Designing a minibinder against a chorismate mutase

An arginine on one of the target's helices stands out at this site, with a glutamate, an aspartate and a methionine of the starting binder gathered around it. The target is chorismate mutase from Pseudomonadota, possibly a single domain of the protein, and the binder is a helical miniprotein of 93 residues. All structures and effects on binding described here come from computation rather than experiment.

Target sequence: MINAGEEVVSDVELTSLRQTIDELDEQLVILLARRFQVTEQVGRLKARQRWQAVDPEREARQRHRYLTLAGQHGLDQSLTLRIFRSIIDEVVRNHRAFIGE

Starting binder: SEEERKLRIKDANGHVQATIDYHAELLIIVKEKFAAAGDSEEKRKAARDELRMDYKDFLKDKEEIEEEEGVDPKLLKALDELKAEFEEVIAAN

Computed backbone of the complex, before any changes:
């Protein structure tokens, strides 16, 4: 009885935490989709103006900003850099495709 | 066209510079983690695992860059120097 009651409470708590994660995951996808829409507009502008897809000085400023935000919100800085590197690499890959158009 | 090729080469070199800067920052952070870990074996092991993951990712990027056309020799040298820095930190920890 006690074990069954404790296990039921644990199951409810786990379900609640997973629901919260699912909601956060949805917001992450929405934000990423919006970010890629904006960076696509930037990439097409750069292609029309014959500008470089990669701007190292801009990326350095972005890295500083990501590290500052990570510290302010208690997220590991290395993890933050790896996440944003993956996002930015995809943006650059998309921009390179625009240059070939 | 030749203009498109020149743009792609210029863009590739910008990407190489950004890649170097990214990996250099990760190395700085992991060195800070070793310093902060002191004598904690758990924290030191976590930092070593992170360093090995970062090094593997760096080597993959370096190999891809070395296969690209038109990469600035100064940037290739910077990649070699960063490789040596990674290996120095690995050997020290």
């Amino acid at each position: 009885m006690i074990n069954a009651g404790e296990e039921v409470v644990s199951d409810v708590e786990l379900t609640s935490l997973r629901q919260t994660i699912d909601e956060l995951d949805e917001q992450l996808v929405i934000l990423l989709a919006r970010r890629f829409q904006v960076t696509e507009q930037v990439g097409r502008l750069k292609a029309r103006q014959r500008w470089q897809a990669v701007d190292p000085e801009r990326e350095a400023r972005q890295r500083h900003r990501y590290l500052t935000l990570a510290g302010q919100h208690g997220l590991d800085q290395s993890l933050t850099l790896r996440i944003f590197r993956s996002i930015i690499d995809e943006v650059v890959r998309n921009h390179r495709a625009f240059i070939g158009e | 066209s030749e203009e498109e090729r020149k743009l792609r080469i210029k863009d590739a070199n910008g990407h190489v510079q950004a890649t170097i800067d990214y990996h250099a920052e990760l190395l700085i952070i992991v060195k800070e983690k070793f310093a902060a870990a002191g004598d904690s074996e758990e924290k030191r092991k976590a930092a070593r695992d992170e360093l090995r993951m970062d090094y593997k990712d760096f080597l993959k990027d370096k190999e891809e860059i070395e296969e690209e056309e038109g990469v600035d020799p100064k940037l290739l040298k910077a990649l070699d120097e960063l490789k040596a820095e990674f290996e120095e930190v690995i050997a020290a920890n």

That arginine is the target's Arg82, and its partners are Glu50, Met53 and Asp54 on the binder's second helix. Further along that helix, Asp61 pairs with the target's Arg85. The binder's first helix supplies the rest of the interface. Its Asp11 holds a target loop at Ala53 and Val54, its Tyr22, Glu25, Leu26 and Ile29 cover the surface around the target's Leu81, and its Asp21 and Lys33 form salt bridges with the target's Arg63 and Asp76, respectively. Edits are always to the binder, and each variant is built on the running best and compared with it.

The first variant combines Leu7 to Asp with Gly14 to Asn, and the modelled interaction gets stronger. Leu7 rests against the target's Ile99, whereas the aspartate only grazes the target's Arg50 and Gln52. Gly14 has no side chain to offer the nearby target loop, but the asparagine hydrogen-bonds to the backbone of Val54 and lies against Val54 and Pro56. The binder's Asp11 loses its packing with the target's Ala53. An amide suits an exposed stretch of backbone, though the gain cannot be assigned to either edit alone. Both are carried forward.

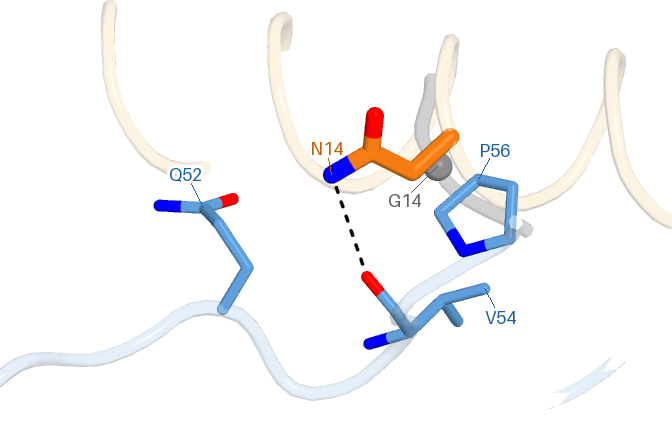
Gly14 to Asn near Gln52, Val54 and Pro56, with the old side chain in gray, the new one in orange and target residues in blue. Here and below, any dashes link polar atoms that lie close in one sampled model; the description keeps to bonds found in a majority of the models.

Lys33 to Glu, late in the first helix, is predicted to impair binding. The lysine forms a salt bridge with the target's Asp76, and the glutamate puts a negative charge beside that same carboxylate. Trading attraction for repulsion is the likely cost. The binder's Glu50 also stops packing against the target's Arg82. Lys33 stays.

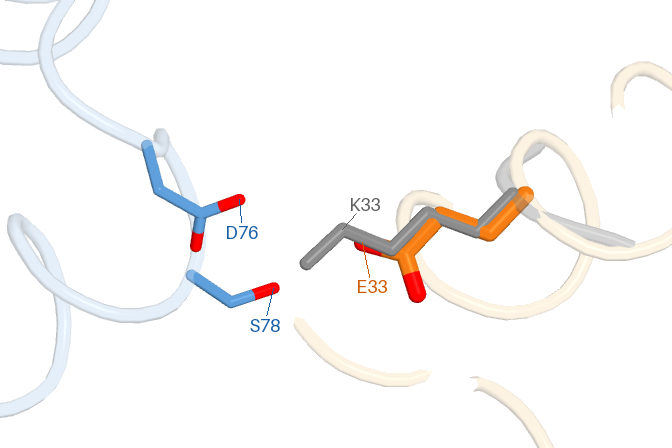
Lys33 to Glu, with the target's Asp76 and Ser78.

With Lys33 to His, the modelled interaction gets much weaker. Histidine is shorter than lysine and mostly uncharged at neutral pH, and it makes only glancing contact with the target's Asp76 and Ser78. The salt bridge is gone, and both Glu50 and Met53 of the binder lose their packing with the target's Arg82. Both replacements point to the value of a positive charge here, although the contacts do not fully explain why histidine fares worse than a repelling glutamate.

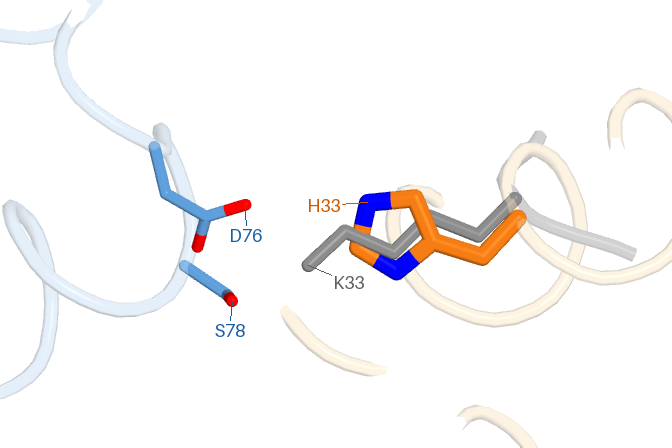
Lys33 to His beside the target's Asp76 and Ser78.

Ser40 to Asp leaves predicted binding about the same. This position lies in a binder loop, and neither side chain makes a lasting contact with the target, so the added charge has no evident partner. The running best keeps its serine.

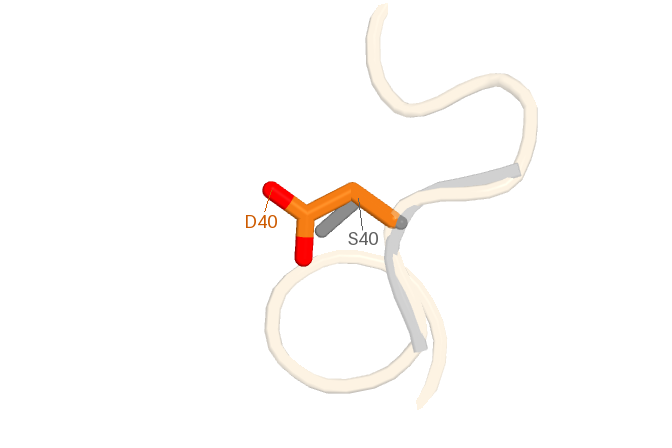
Ser40 to Asp, with no target residue close enough to be drawn.

Ala18 to Asn together with Asp21 to Glu is expected to make little difference. Ala18, midway along the first helix, only brushes the target's Val54, Glu59 and Arg63. The asparagine reaches further, packing against Pro56 and Glu59 and hydrogen-bonding to the latter, while Glu21 keeps the salt bridge to Arg63. However, the binder's Gln17 loses its contact with Pro56, so gains and losses may cancel. Neither edit is kept.

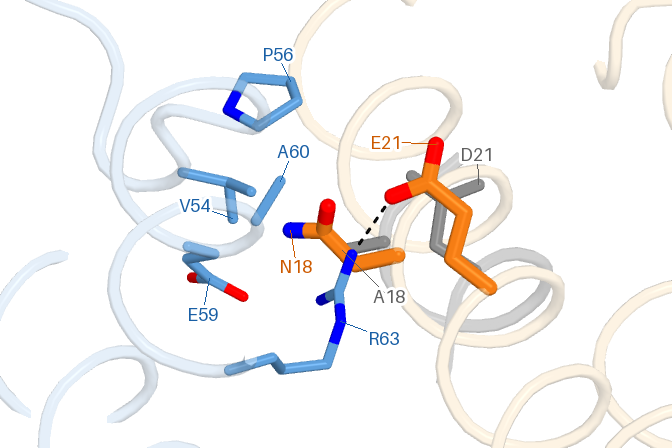
Ala18 to Asn and Asp21 to Glu, with the target's Val54, Pro56, Glu59, Ala60 and Arg63.

Leu26 to Arg is expected to hurt binding. The leucine sits against the target's Ser78 and Leu81. The arginine hydrogen-bonds to Ser78, but gives up that nonpolar packing and brings a positive charge close to the target's Arg82. The binder's Glu50 loses its salt bridge and packing with Arg82, and its Asp21 lets go of the target's Arg63, against which Glu25 now packs. A hydrophobic side chain seems a better match for a spot between a leucine and an arginine, and Leu26 is retained.

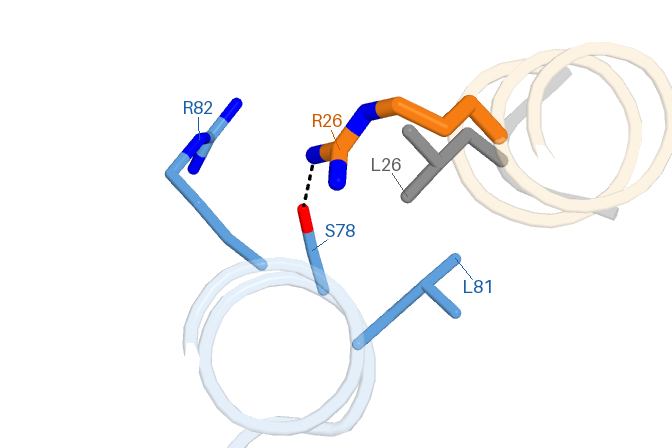
Leu26 to Arg among the target's Ser78, Leu81 and Arg82.

The modelled interaction gets weaker with Glu50 to Leu. In the running best, this second-helix glutamate hydrogen-bonds to the target's Ser78 and both packs and pairs with Arg82, at the price of lying near the negative Asp76. Leucine removes that repulsion and still touches Ser78 and Arg82, but can form no polar bonds with them. The salt bridges from the binder's Asp54 to Arg82 and from Asp21 to Arg63 also disappear, while Glu25 gains packing with Arg63. The lost polar contacts probably outweigh the relief, and the edit is dropped.

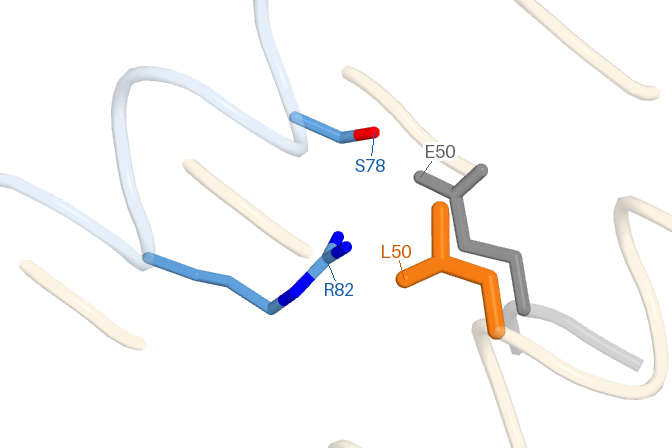
Glu50 to Leu, with the target's Ser78 and Arg82.

Asp61 to Glu has no clear effect on predicted binding. The longer acid still forms a salt bridge with the target's Arg85, and the binder's Thr19 gains a hydrogen bond to that arginine. Against this, Asp11 loses its hydrogen bond to the backbone of the target's Ala53, and Glu50 and Met53 no longer pack against Arg82. Either acid appears able to serve Arg85. The aspartate remains.

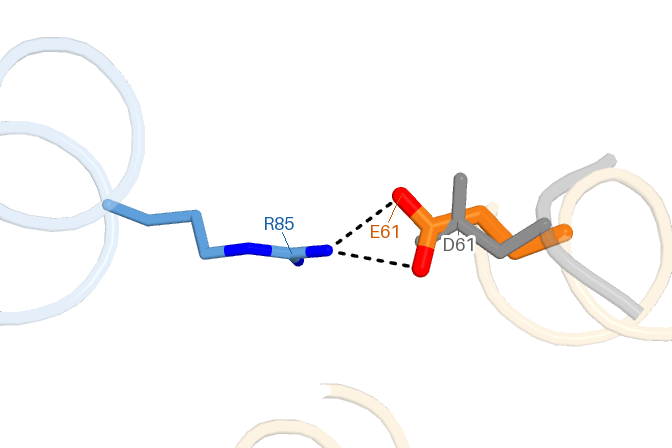
Asp61 to Glu opposite the target's Arg85.

For Glu3 to Ile, the modelled interaction is essentially unchanged. Glu3, near the beginning of the first helix, pairs with the target's Arg50 in the starting design but scarcely reaches it in the running best. The isoleucine has no steady contact at all. There seems to be little at stake on this edge of the interface, and the edit is not adopted.

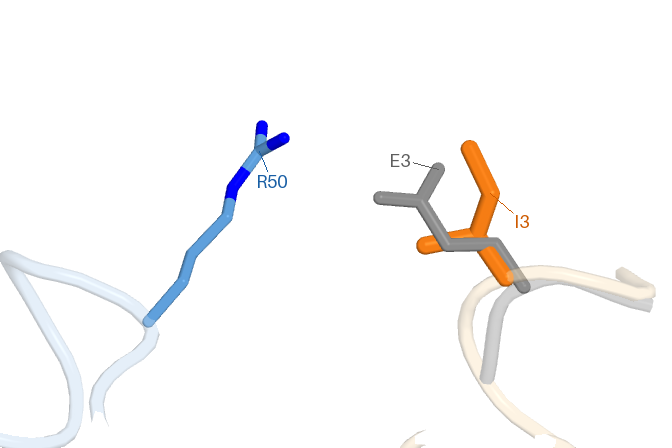
Glu3 to Ile, with the target's Arg50.

Glu50 to Trp is predicted to impair binding. The large ring lies against the target's Ser78, Leu79 and Arg82, but the glutamate's hydrogen bond and salt bridge are lost. Its neighbours rearrange: the binder's Asp57 replaces Asp54 as a partner of Arg82, and Ile29 shifts from the target's Ser78 to Leu81. As with leucine, nonpolar packing apparently cannot make up for polar bonding at this position. Glu50 stays.

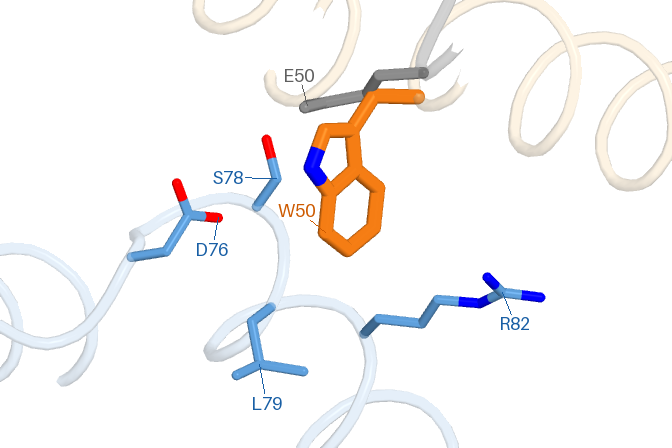
Glu50 to Trp, with the target's Asp76, Ser78, Leu79 and Arg82.

Pairing Asn14 to Ala with Tyr22 to Phe makes the modelled interaction weaker. Alanine still touches the target's Val54 and Pro56 but cannot hydrogen-bond to the Val54 backbone. Phenylalanine keeps the tyrosine's packing with the target's Leu81 and Arg85 and adds contact with Arg82. Elsewhere, the binder's Gln17 comes away from Pro56, and its Glu50 and Met53 lose their packing with Arg82. Each edit removes a polar group, and either or both could be responsible. Neither is carried forward.

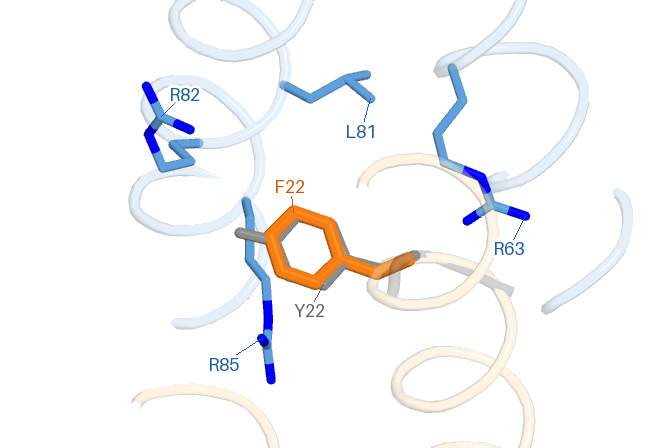
Tyr22 to Phe, with the target's Arg63, Leu81, Arg82 and Arg85.

Asn14 to Gly with Asp21 to Glu leaves the modelled interaction about level. Glycine gives up the backbone hydrogen bond and most of the contact with the target's Val54 and Pro56, while Glu21 again maintains the salt bridge to Arg63. Unless the glutamate is compensating, Asn14 matters less than its contacts suggest, which is a reason not to credit it alone for the first variant's gain. The running best keeps Asn14 and Asp21.

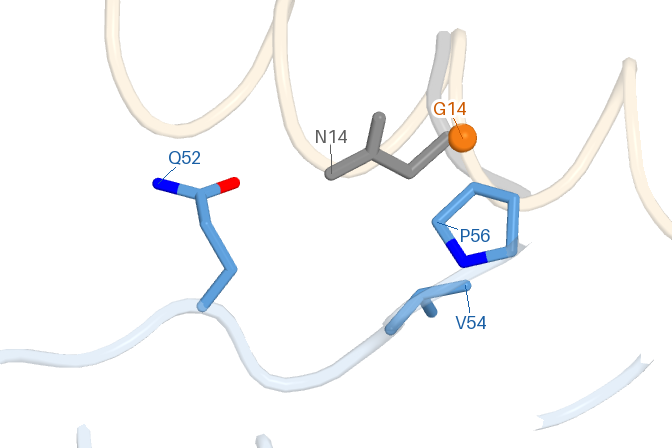
Asn14 to Gly near the target's Gln52, Val54 and Pro56.

Glu50 to Ser is expected neither to help nor to hurt. Serine replaces the salt bridge to the target's Arg82 with a hydrogen bond and removes the negative charge near Asp76. The binder's Lys33 takes over hydrogen bonding to Ser78, Ile29 moves from Ser78 to Leu81, and Asp11 loses its bond to the Ala53 backbone. Unlike leucine and tryptophan, serine also leaves the Asp54 salt bridge to Arg82 intact. This suggests that position 50 needs polarity more than a full charge. With no gain, the glutamate is kept.

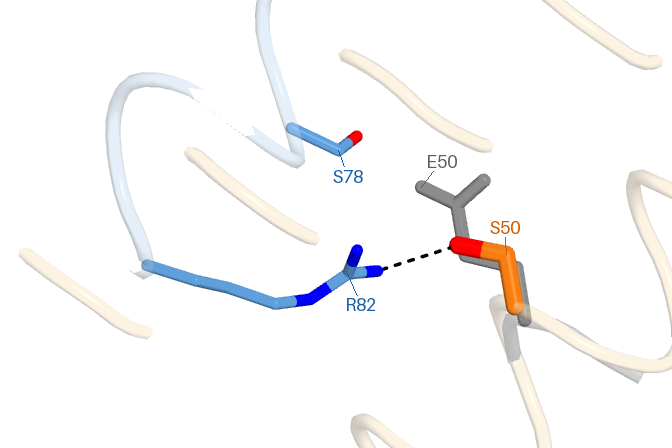
Glu50 to Ser beside the target's Ser78 and Arg82.

Ala18 to Thr is predicted to improve binding. Where alanine only skims the target, threonine settles against Pro56 and Glu59, and the binder's Glu25 gains packing with Arg63. The slightly larger, branched side chain probably fills a gap. Asparagine reaches the same target residues without a net gain, but that variant also carries Glu21 and loses the Gln17 contact with Pro56, which survives here. Thr18 joins the running best.

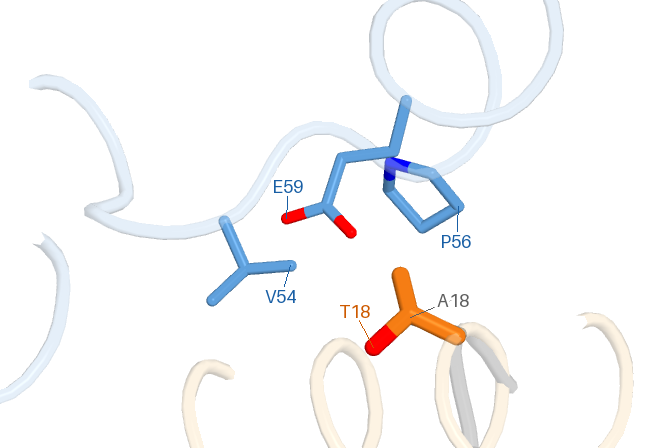
Ala18 to Thr, with the target's Val54, Pro56 and Glu59.

Asp61 to Trp is expected to hurt. The aspartate's salt bridge to the target's Arg85 is lost, and the tryptophan finds no stable contact in its place. Given that glutamate is tolerated here, the negative charge looks like the feature that counts. Asp61 is retained.

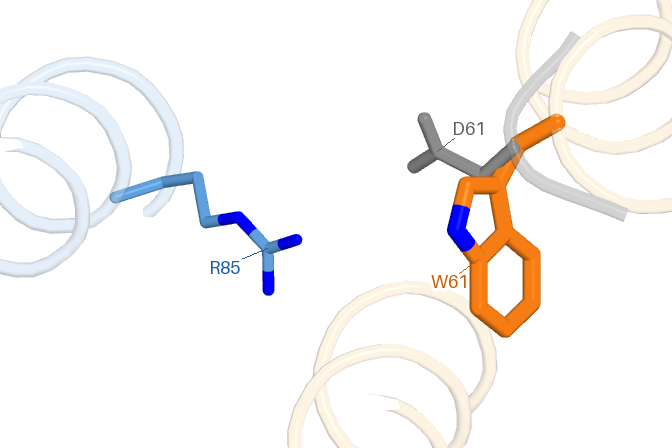
Asp61 to Trp, with the target's Arg85.

With His15 to Gly, the modelled interaction gets stronger. This first-helix histidine has only marginal contact with the target's Val54, Asp89 and Arg96, and the glycine keeps just a faint contact with Val54. No new interaction appears, so the contacts do not explain the gain. Removing a bulky group that lacks a good partner may help, even though glycine usually makes a helix less stable. Gly15 is carried forward.

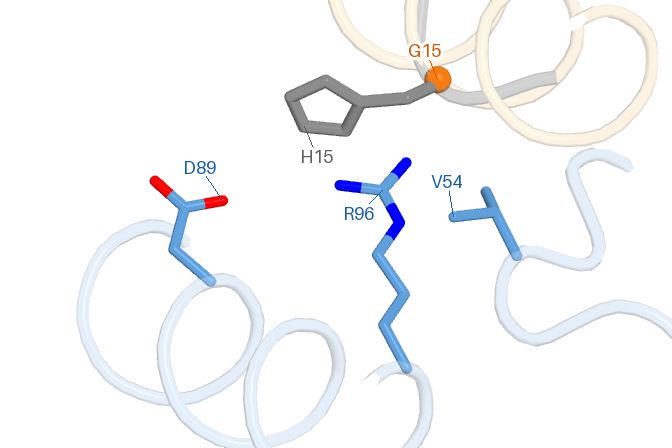
His15 to Gly, with the target's Val54, Asp89 and Arg96.

Ile29 to Gly is predicted to impair binding. The isoleucine, on the first helix, lies against the target's Gln77 and Ser78, whereas glycine hardly reaches Ser78. The binder's Glu50 is no longer close to the target's Asp76, but that relief is apparently too small to offset the lost packing and perhaps a more flexible helix. Ile29 stays.

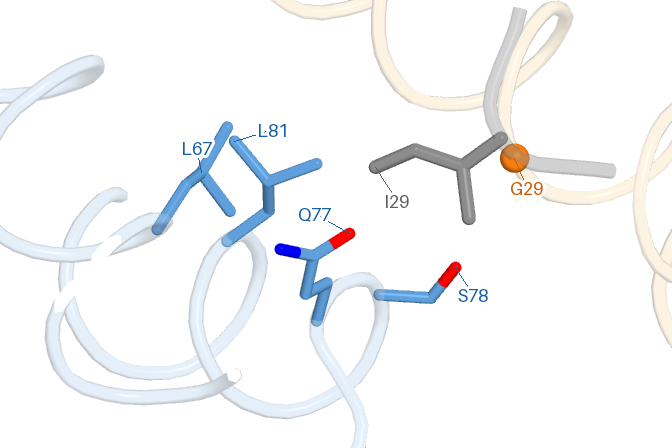
Ile29 to Gly, with the target's Leu67, Gln77, Ser78 and Leu81.

Lys10 to Gln combined with Ile29 to Tyr leaves predicted binding much as it is. Glutamine rests against the target's Gln52 just as lysine does. Tyrosine keeps the contact with Gln77 and trades Ser78 for Leu67 and Leu81, while the binder's Leu26 gains packing with Arg82 and its Lys33 a hydrogen bond to Ser78. Position 29 seems to accept a larger side chain, though the two edits' effects cannot be separated. Neither is adopted.

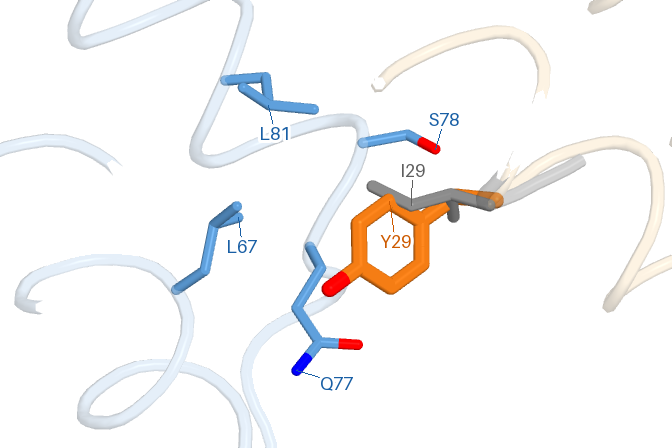
Ile29 to Tyr, with the target's Leu67, Gln77, Ser78 and Leu81.

The best design overall carries Leu7 to Asp, Gly14 to Asn, His15 to Gly and Ala18 to Thr, all on the first helix. Its modelled interaction is much stronger than that of the starting binder, and its interface is predicted with confidence.

Final binder: SEEERKDRIKDANNGVQTTIDYHAELLIIVKEKFAAAGDSEEKRKAARDELRMDYKDFLKDKEEIEEEEGVDPKLLKALDELKAEFEEVIAAN

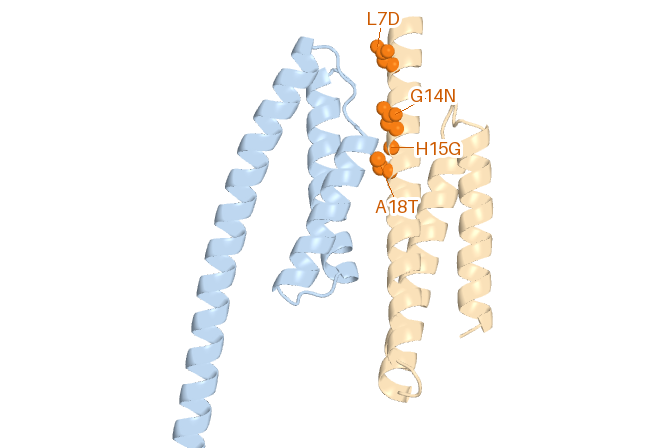
The whole final complex, with the target in pale blue, the binder in pale orange and the side chains that differ from the start as orange spheres.

The predictions favor a binder that answers this target's charges. That means lysine at binder position 33 for the target's Asp76, an acid at 61 for Arg85, and a polar side chain at 50, glutamate or serine, working with Asp54 around Arg82. Either acid at 21 pairs with Arg63. Asp11 bonds to the target's loop backbone and Arg96, although no variant tests it.

Between the charges, the predictions favor hydrophobic packing from Leu26 and Ile29, alongside Tyr22, over the target's Gln77, Ser78 and Leu81. Near the target's Val54 and Pro56 they favor threonine at 18 and glycine over histidine at 15, with less certain individual roles for Asn14 and Asp7. Positions 3 and 40 appear to matter little. The choices to avoid are glutamate or histidine at 33, arginine at 26, glycine at 29, and large nonpolar side chains at 50 or 61.